A two-helix minibinder against YchN

The starting design is a 65-residue minibinder that lays two helices, joined by a loop, against a helical face of the protein YchN and its flanking loops.

Target sequence: MQKIVIVANGAAYGSESLFNSLRLAIALREQESELDLRLFLMSDAVTAGLRGQKPAEGYNIQQMLEILTAQNVPVKLCKTCTDGRGISALPLIDGVEIGTLVELAQWTLSADKLLTF

Starting binder: AREERIERIRRIAREIQRRLIRPFYRFILRGERGSEENDRLFRLALRLSREINRIADEIIRRLEA

A model of the two together, with the target as the first chain:
């Protein structure tokens, strides 16, 4: 089974970087059911893991993440990044968890492909 | 063997989940706001998908015991 890790750094609604990473993840899951797909969010992307997002128009990043986590795609938020932003104790989207750089390193060493956005 | 059965269970679960959620991809990726009924159906699909995970995990746990 191929292992793909996506690392995303961009803010949820300030640029399209995170949106593009999530729509690729969704397309990968749709095209390949035999895929070990994992997401690790860093920097400003960690704010995308928070519950209660209500964008006025356009795509909804929370719903895109919910599609992935409901299909058992691991989504981790960098602990250092959430601590630095003061959001580590806030409610997270179901299935989203806080992760560590050690975990990302382990994912990186085992991945067949790693993509950064 | 046992490893093959476990992988088959996971594959079946993923396929069912994909079919449950696929109708909502176009709506969500276009950024469209659905009706209250569509939103309710989406949340039901997410809930059913998570139940499939739970059932698959339980079957696998029993195979590993």
């Amino acid at each position: 089974m191929q292992k793909i890790v996506i690392v995303a750094n961009g803010a949820a609604y300030g640029s399209e970087s995170l949106f593009n990473s999530l729509r690729l993840a969704i397309a990968l899951r749709e095209q390949e059911s035999e895929l070990d797909l994992r997401l690790f969010l860093m920097s400003d992307a960690v704010t995308a893991g928070l519950r209660g997002q209500k964008p006025a128009e356009g795509y909804n990043i929370q719903q895109m993440l919910e599609i992935l986590t409901a299909q058992n795609v691991p989504v981790k938020l960098c602990k250092t990044c959430t601590d630095g932003r003061g959001i580590s104790a806030l409610p997270l989207i179901d299935g989203v968890e806080i992760g560590t750089l050690v975990e990302l390193a382990q994912w990186t060493l085992s991945a067949d492909k790693l993509l950064t956005f | 063997a046992r490893e093959e059965r476990i992988e088959r269970i996971r594959r079946i679960a993923r396929e069912i989940q994909r079919r449950l959620i696929r109708p909502f991809y176009r709506f969500i990726l276009r950024g469209e706001r659905g009706s209250e009924e569509n939103d309710r159906l989406f949340r039901l699909a997410l809930r059913l998908s998570r139940e499939i995970n739970r059932i698959a995990d339980e079957i696998i746990r029993r195979l590993e015991a």

Every structure and outcome here reflects a computed view of the interface, not a laboratory measurement.

Binder Ile21, Tyr25 and Ile28 in helix 1 and Phe42 in helix 2 gather around target Ile67. Helix 1 also offers arginines to target Glu30 and Glu34, while helix 2 runs across target Ala70. Each variant is made from the running best, initially this design, and its mutations are carried forward only where stated.

1. With G31H and R33Q included, the binder is predicted to underperform the running best. In the binder's loop, Arg33 hydrogen-bonds to the backbone of target Pro55 and Gly58; glutamine instead rests against target Asn60, and His31 finds no lasting partner. The lost backbone bonds are a plausible cause.

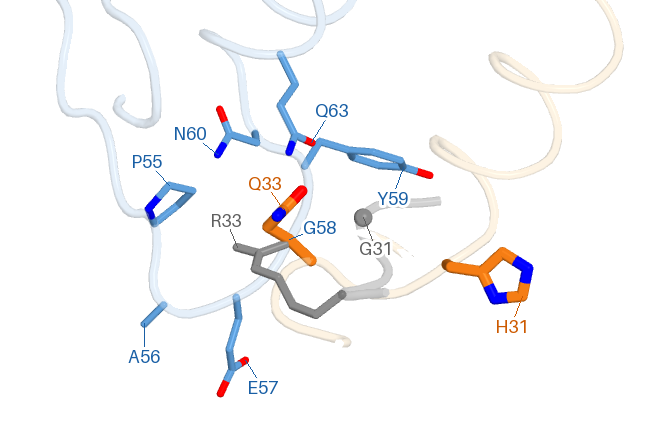
R33Q and G31H beside target Pro55 through Asn60, with old side chains gray, new ones orange and target residues blue. In every panel, a dashed line is a polar contact in that particular model; the description keeps to bonds found in a majority of the models.

2. After I21S and R33L, the binder is predicted to bind more loosely. Ser21 trades isoleucine's packing against target Ile67 and Gln71 for a hydrogen bond to the latter, and Leu33 has no side-chain donor to replace arginine's. Either loss could account for the decline.

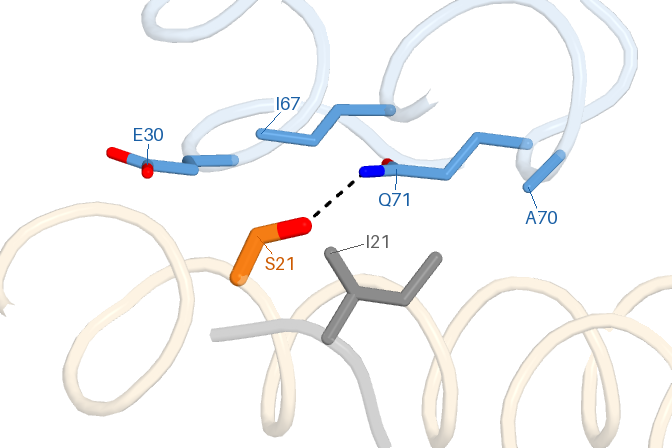
I21S near target Ile67, Ala70 and Gln71.

3. E15I with R33F is expected to make a far worse binder. Binder Glu15 only grazes target Ser33 beforehand, whereas Arg33 bonds to the target backbone. The variant cannot be placed reliably on the target, so there are no new contacts to interpret.

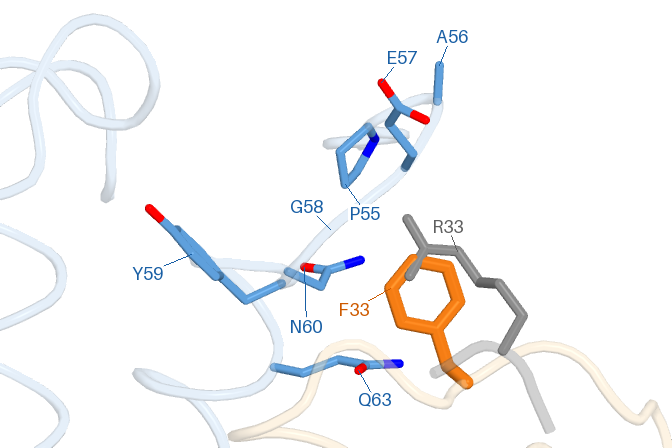
R33F beside target Pro55 through Asn60.

4. If the binder takes on I21W and G31Y, its engagement with the target is predicted to be preserved. Trp21 adds target Ala70 to isoleucine's partners, and Tyr31 settles against target Gly58 and Tyr59. Meanwhile binder Ile28 leaves target Gln63 and binder Arg33 loses a backbone bond, perhaps cancelling those gains.

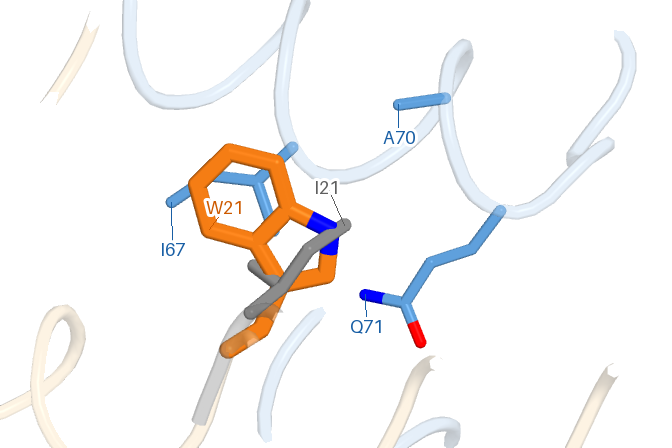
I21W with target Ile67, Ala70 and Gln71.

5. With E7R and N53W, modelled binding rises. Arg7 makes no stable contact, but the mutation removes a negative charge near target Glu34. In helix 2, Trp53 gives up asparagine's bond to the target Ala70 backbone and still lies against target Asn72, to which binder Gln17 now bonds. Reduced repulsion and a broader packing surface may both help. Both mutations enter the running best.

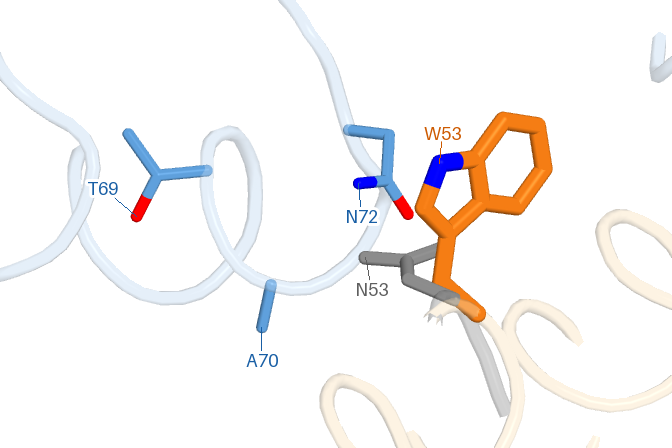
N53W with target Thr69, Ala70 and Asn72.

6. As long as it carries R18L and S49G, the binder is expected to fall short of the running best. Binder Arg18 and Ser49 hydrogen-bond to the backbone of target Glu30 and Ala70, respectively. Both bonds disappear, and Leu18's new packing against target Gln71 apparently cannot compensate.

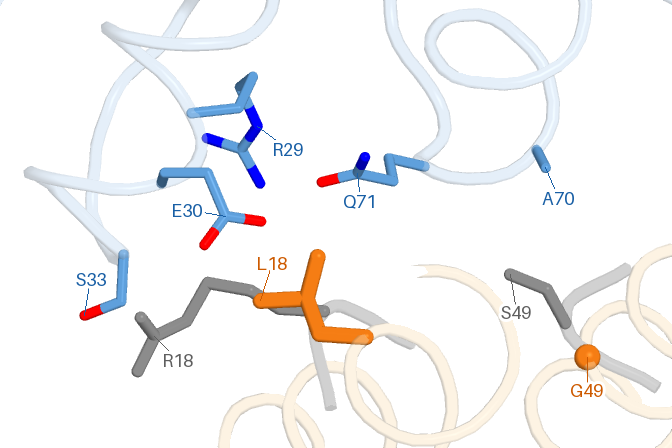
R18L and S49G near target Glu30, Ala70 and Gln71.

7. After R22Y and Y25L, predicted binding is much weaker. Tyr22 touches target Arg29, Glu30 and Gln71 but cannot reproduce arginine's salt bridge to that glutamate. Leu25 retains only target Ile67, whereas tyrosine also reaches target Ile26 and Glu30 and bonds to Gln71. This stretch of helix 1 seems to need polar groups as well as bulk.

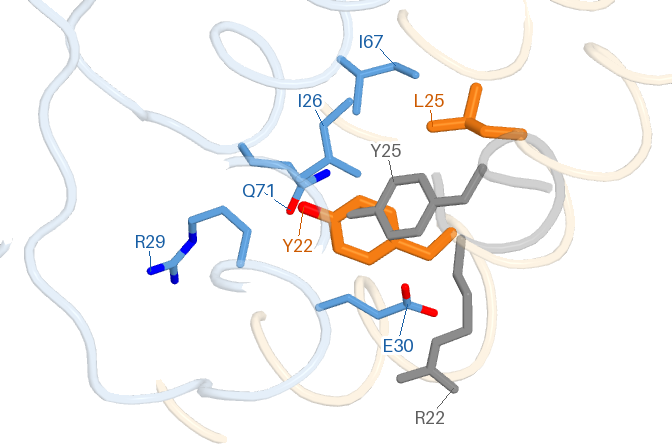
R22Y and Y25L among target Ile26, Glu30, Ile67 and Gln71.

8. R33Q with R50Y is predicted to give a much poorer binder. In the running best, Arg33 bonds to the backbone of target Pro55, Glu57 and Gly58, and binder Arg50 leans on target Ala70. No dependable arrangement emerges for the variant, leaving the size of the drop unexplained.

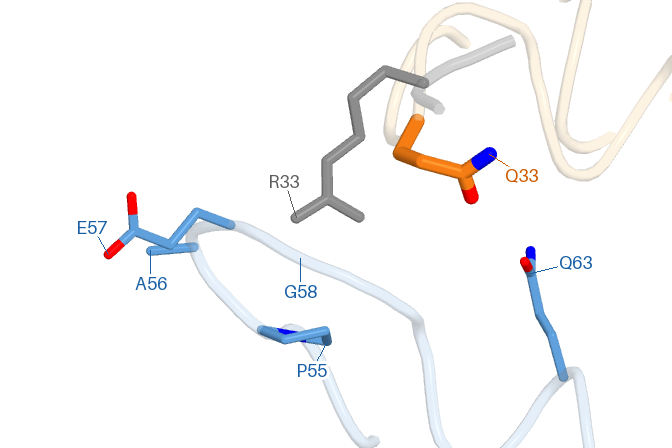
R33Q beside target Pro55, Glu57 and Gly58.

9. If the binder takes on R18K and R26P, its modelled engagement is enhanced. Lys18 keeps the bond to the target Glu30 backbone and adds bonds to the target's Arg29 backbone and Ser33, which binder Glu15 now also engages. Lysine's compact charged tip may suit this cluster of acceptors. Pro26, like the arginine before it, has no steady partner, though proline could bend helix 1. Both mutations are carried forward.

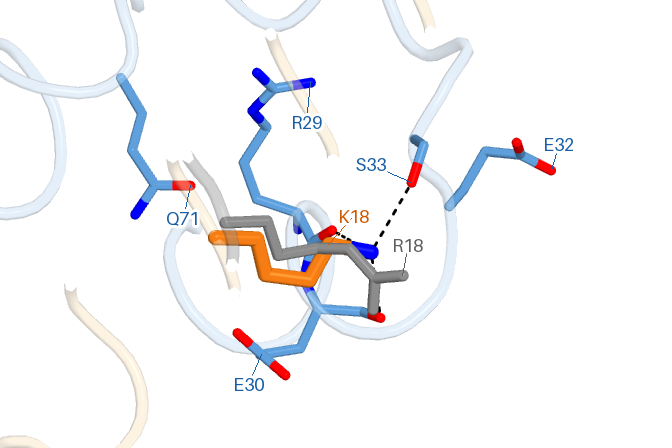
R18K near target Arg29, Glu30 and Ser33.

10. With E15H and W53N, computed binding drops. His15 loses the hydrogen bond to target Ser33. The restored Asn53 regains the target Ala70 backbone, but binder Gln17 lets go of target Asn72. This fits a useful role for tryptophan, without separating it from that of Glu15.

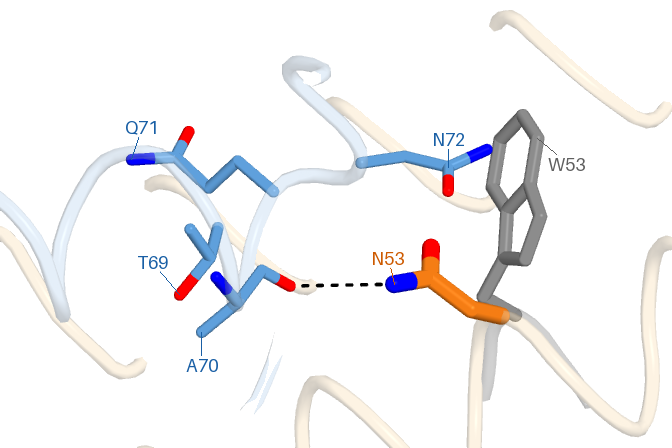
W53N beside target Thr69 through Asn72.

11. With E15I and S49G included, the binder is predicted to fall far below the running best. Neither new residue holds on to the target, so their bonds to target Ser33 and the Ala70 backbone go. Binder Arg14 takes over the salt bridge to target Glu34 from Arg11. Loosening both helices together may explain the severity.

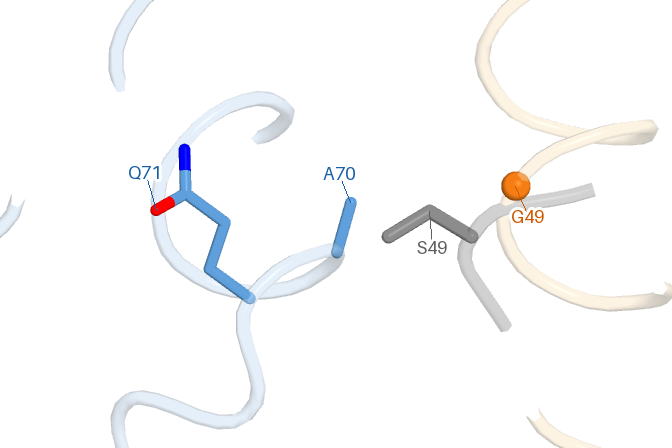
S49G opposite target Ala70 and Gln71.

12. After F42N and L46H, the binder is expected to bind far more loosely. In helix 2, Phe42 covers target Gln63 and Ile67, and Leu46 covers target Glu66 and Ala70. Polar replacements presumably suit this partly hydrophobic patch badly, though the variant's placement is too uncertain to show how.

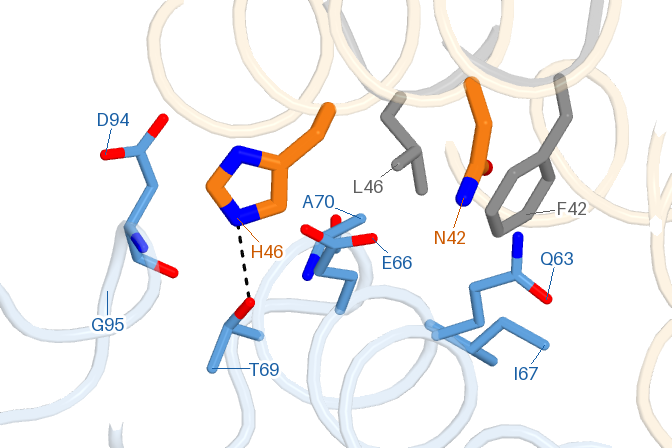
F42N and L46H near target Gln63, Glu66, Ile67 and Ala70.

13. R11K with R14E is predicted to yield a far weaker binder. Glu14 turns a like-charge encounter with target Arg29 into a salt bridge, but Lys11 loses the bridge to target Glu34, and binder Glu15 and Lys18 lose their bonds to target Ser33. The new ion pair seems a poor exchange for that network.

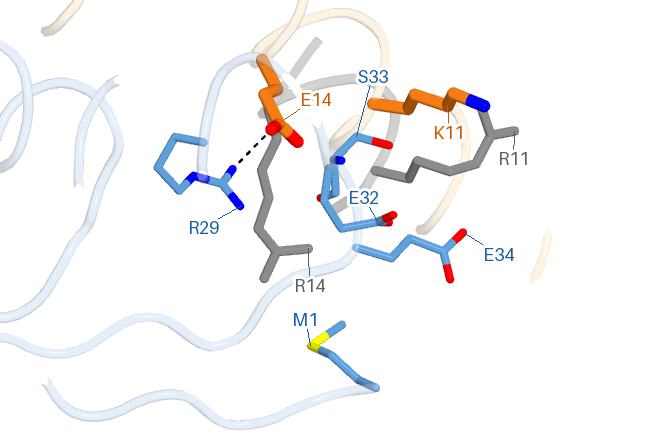
R11K and R14E near target Arg29, Ser33 and Glu34.

14. If the binder takes on I21L and G34M, its engagement is expected to improve. Leu21 keeps target Gln71 but leaves Ile67, Met34 in the binder's loop just brushes target Gln63, and binder Leu29 regains target Arg23. These modest shifts do not clearly explain the gain. Both mutations join the running best.

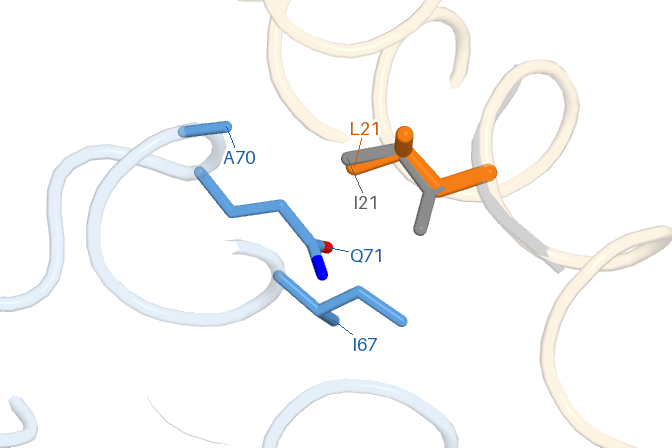
I21L with target Ile67, Ala70 and Gln71.

15. With I28V and R43Q, modelled binding holds about steady. The smaller Val28 still reaches target Gln63, Met64 and Ile67. Gln43 gives up a salt bridge to target Glu66, suggesting that this pair contributes little.

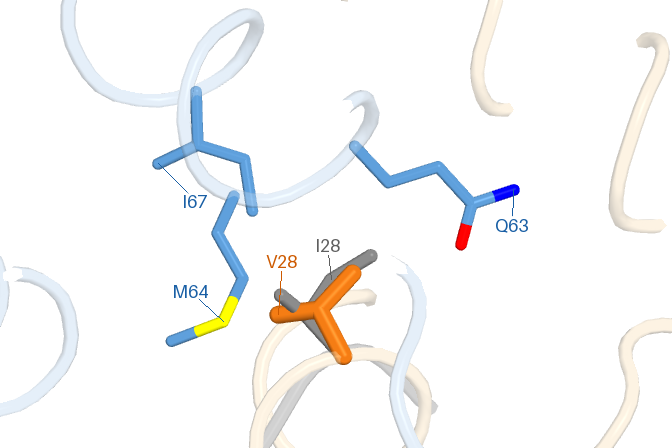
I28V against target Gln63, Met64 and Ile67.

16. Carrying R8E and L63I, the binder is expected to track the running best closely. Neither position, in helix 1 and helix 2 respectively, engages the target before or after. Binder Arg11 loses its salt bridge to target Glu34 at little apparent cost, so that loss alone is unlikely to explain variant 13.

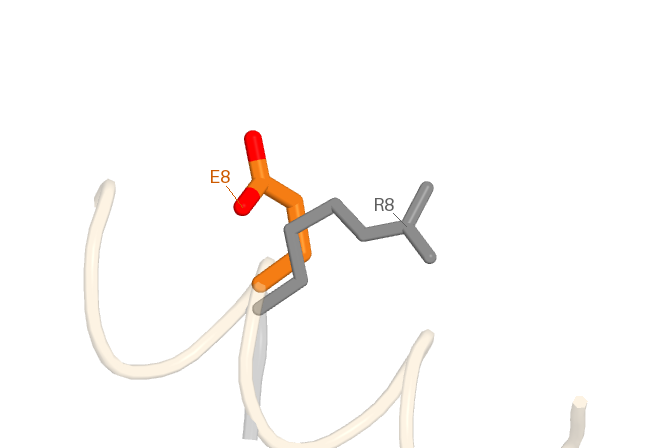
R8E, with no target residue close enough to draw.

17. After R33E and F42L, predicted binding is looser. Glu33 cannot donate arginine's hydrogen bond, here to the backbone of target Ala56. Leu42 keeps target Gln63 but loses Ile67, and although binder Leu21 and Leu46 pick up that isoleucine, this apparently does not make up the difference.

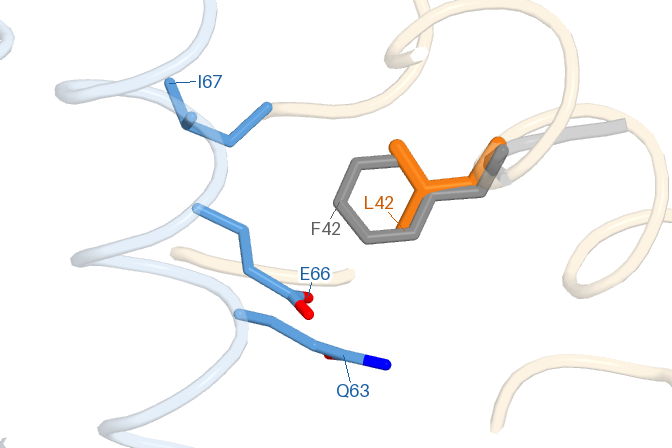
F42L near target Gln63, Glu66 and Ile67.

18. R8E with L41R is predicted to be a neutral change. Neither binder position has a lasting target contact in either form, which may be why the charge changes are tolerated. Binder Arg11 again loses its bridge to target Glu34.

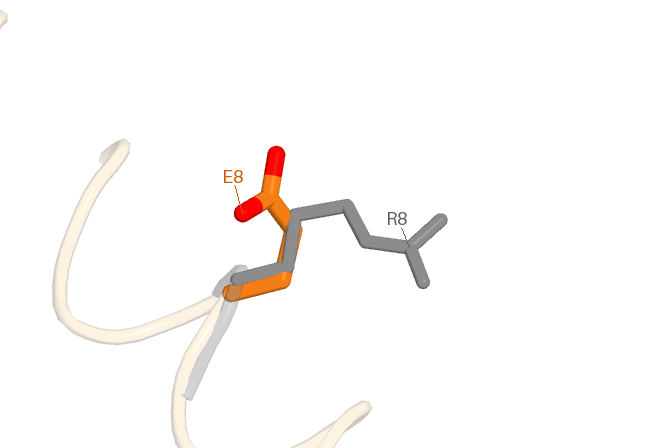
R8E, with no target residue within drawing distance.

The best design overall is variant 14, carrying E7R, R18K, I21L, R26P, G34M and N53W. It is predicted to bind far better than the start, with a confidently modelled interface.

Final binder: AREERIRRIRRIAREIQKRLLRPFYPFILRGERMSEENDRLFRLALRLSREIWRIADEIIRRLEA

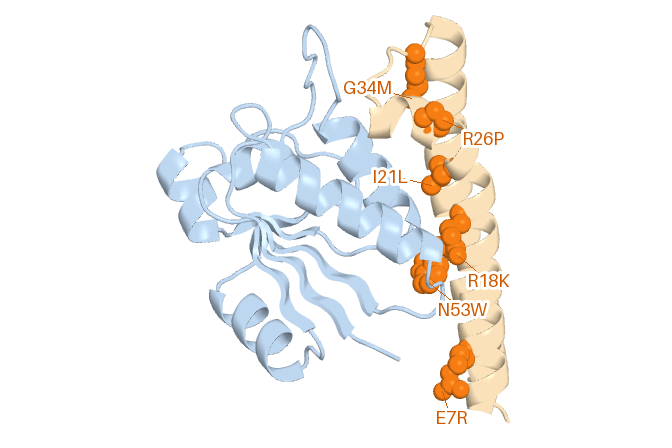
The final complex, with the target pale blue, the binder pale orange and side chains that differ from the start as orange spheres.

The predictions favor a hydrophobic center over target Ile67 and Ala70, surrounded by hydrogen bonds, many to the target's backbone. Because mutations come in pairs, individual preferences remain inferences. On the binder, that center appears to want aromatic Tyr25 and Phe42, with nonpolar side chains at 21, 28 and 46. Along helix 1, the favored set is Arg11, Arg14, Glu15, Lys18 and Arg22, facing target Arg29 through Glu34. On helix 2, it is Ser49, whose small side chain bonds to the target Ala70 backbone, and Trp53 against target Asn72.

In the binder's loop, the predictions favor keeping Arg33 as a donor to the target backbone, since every variant replacing it fares worse. Binder positions 8, 41, 43 and 63 tolerate the changes tried. The changes to avoid are making the center polar, removing the surrounding hydrogen-bonding groups, and disrupting a polar network for the sake of one salt bridge.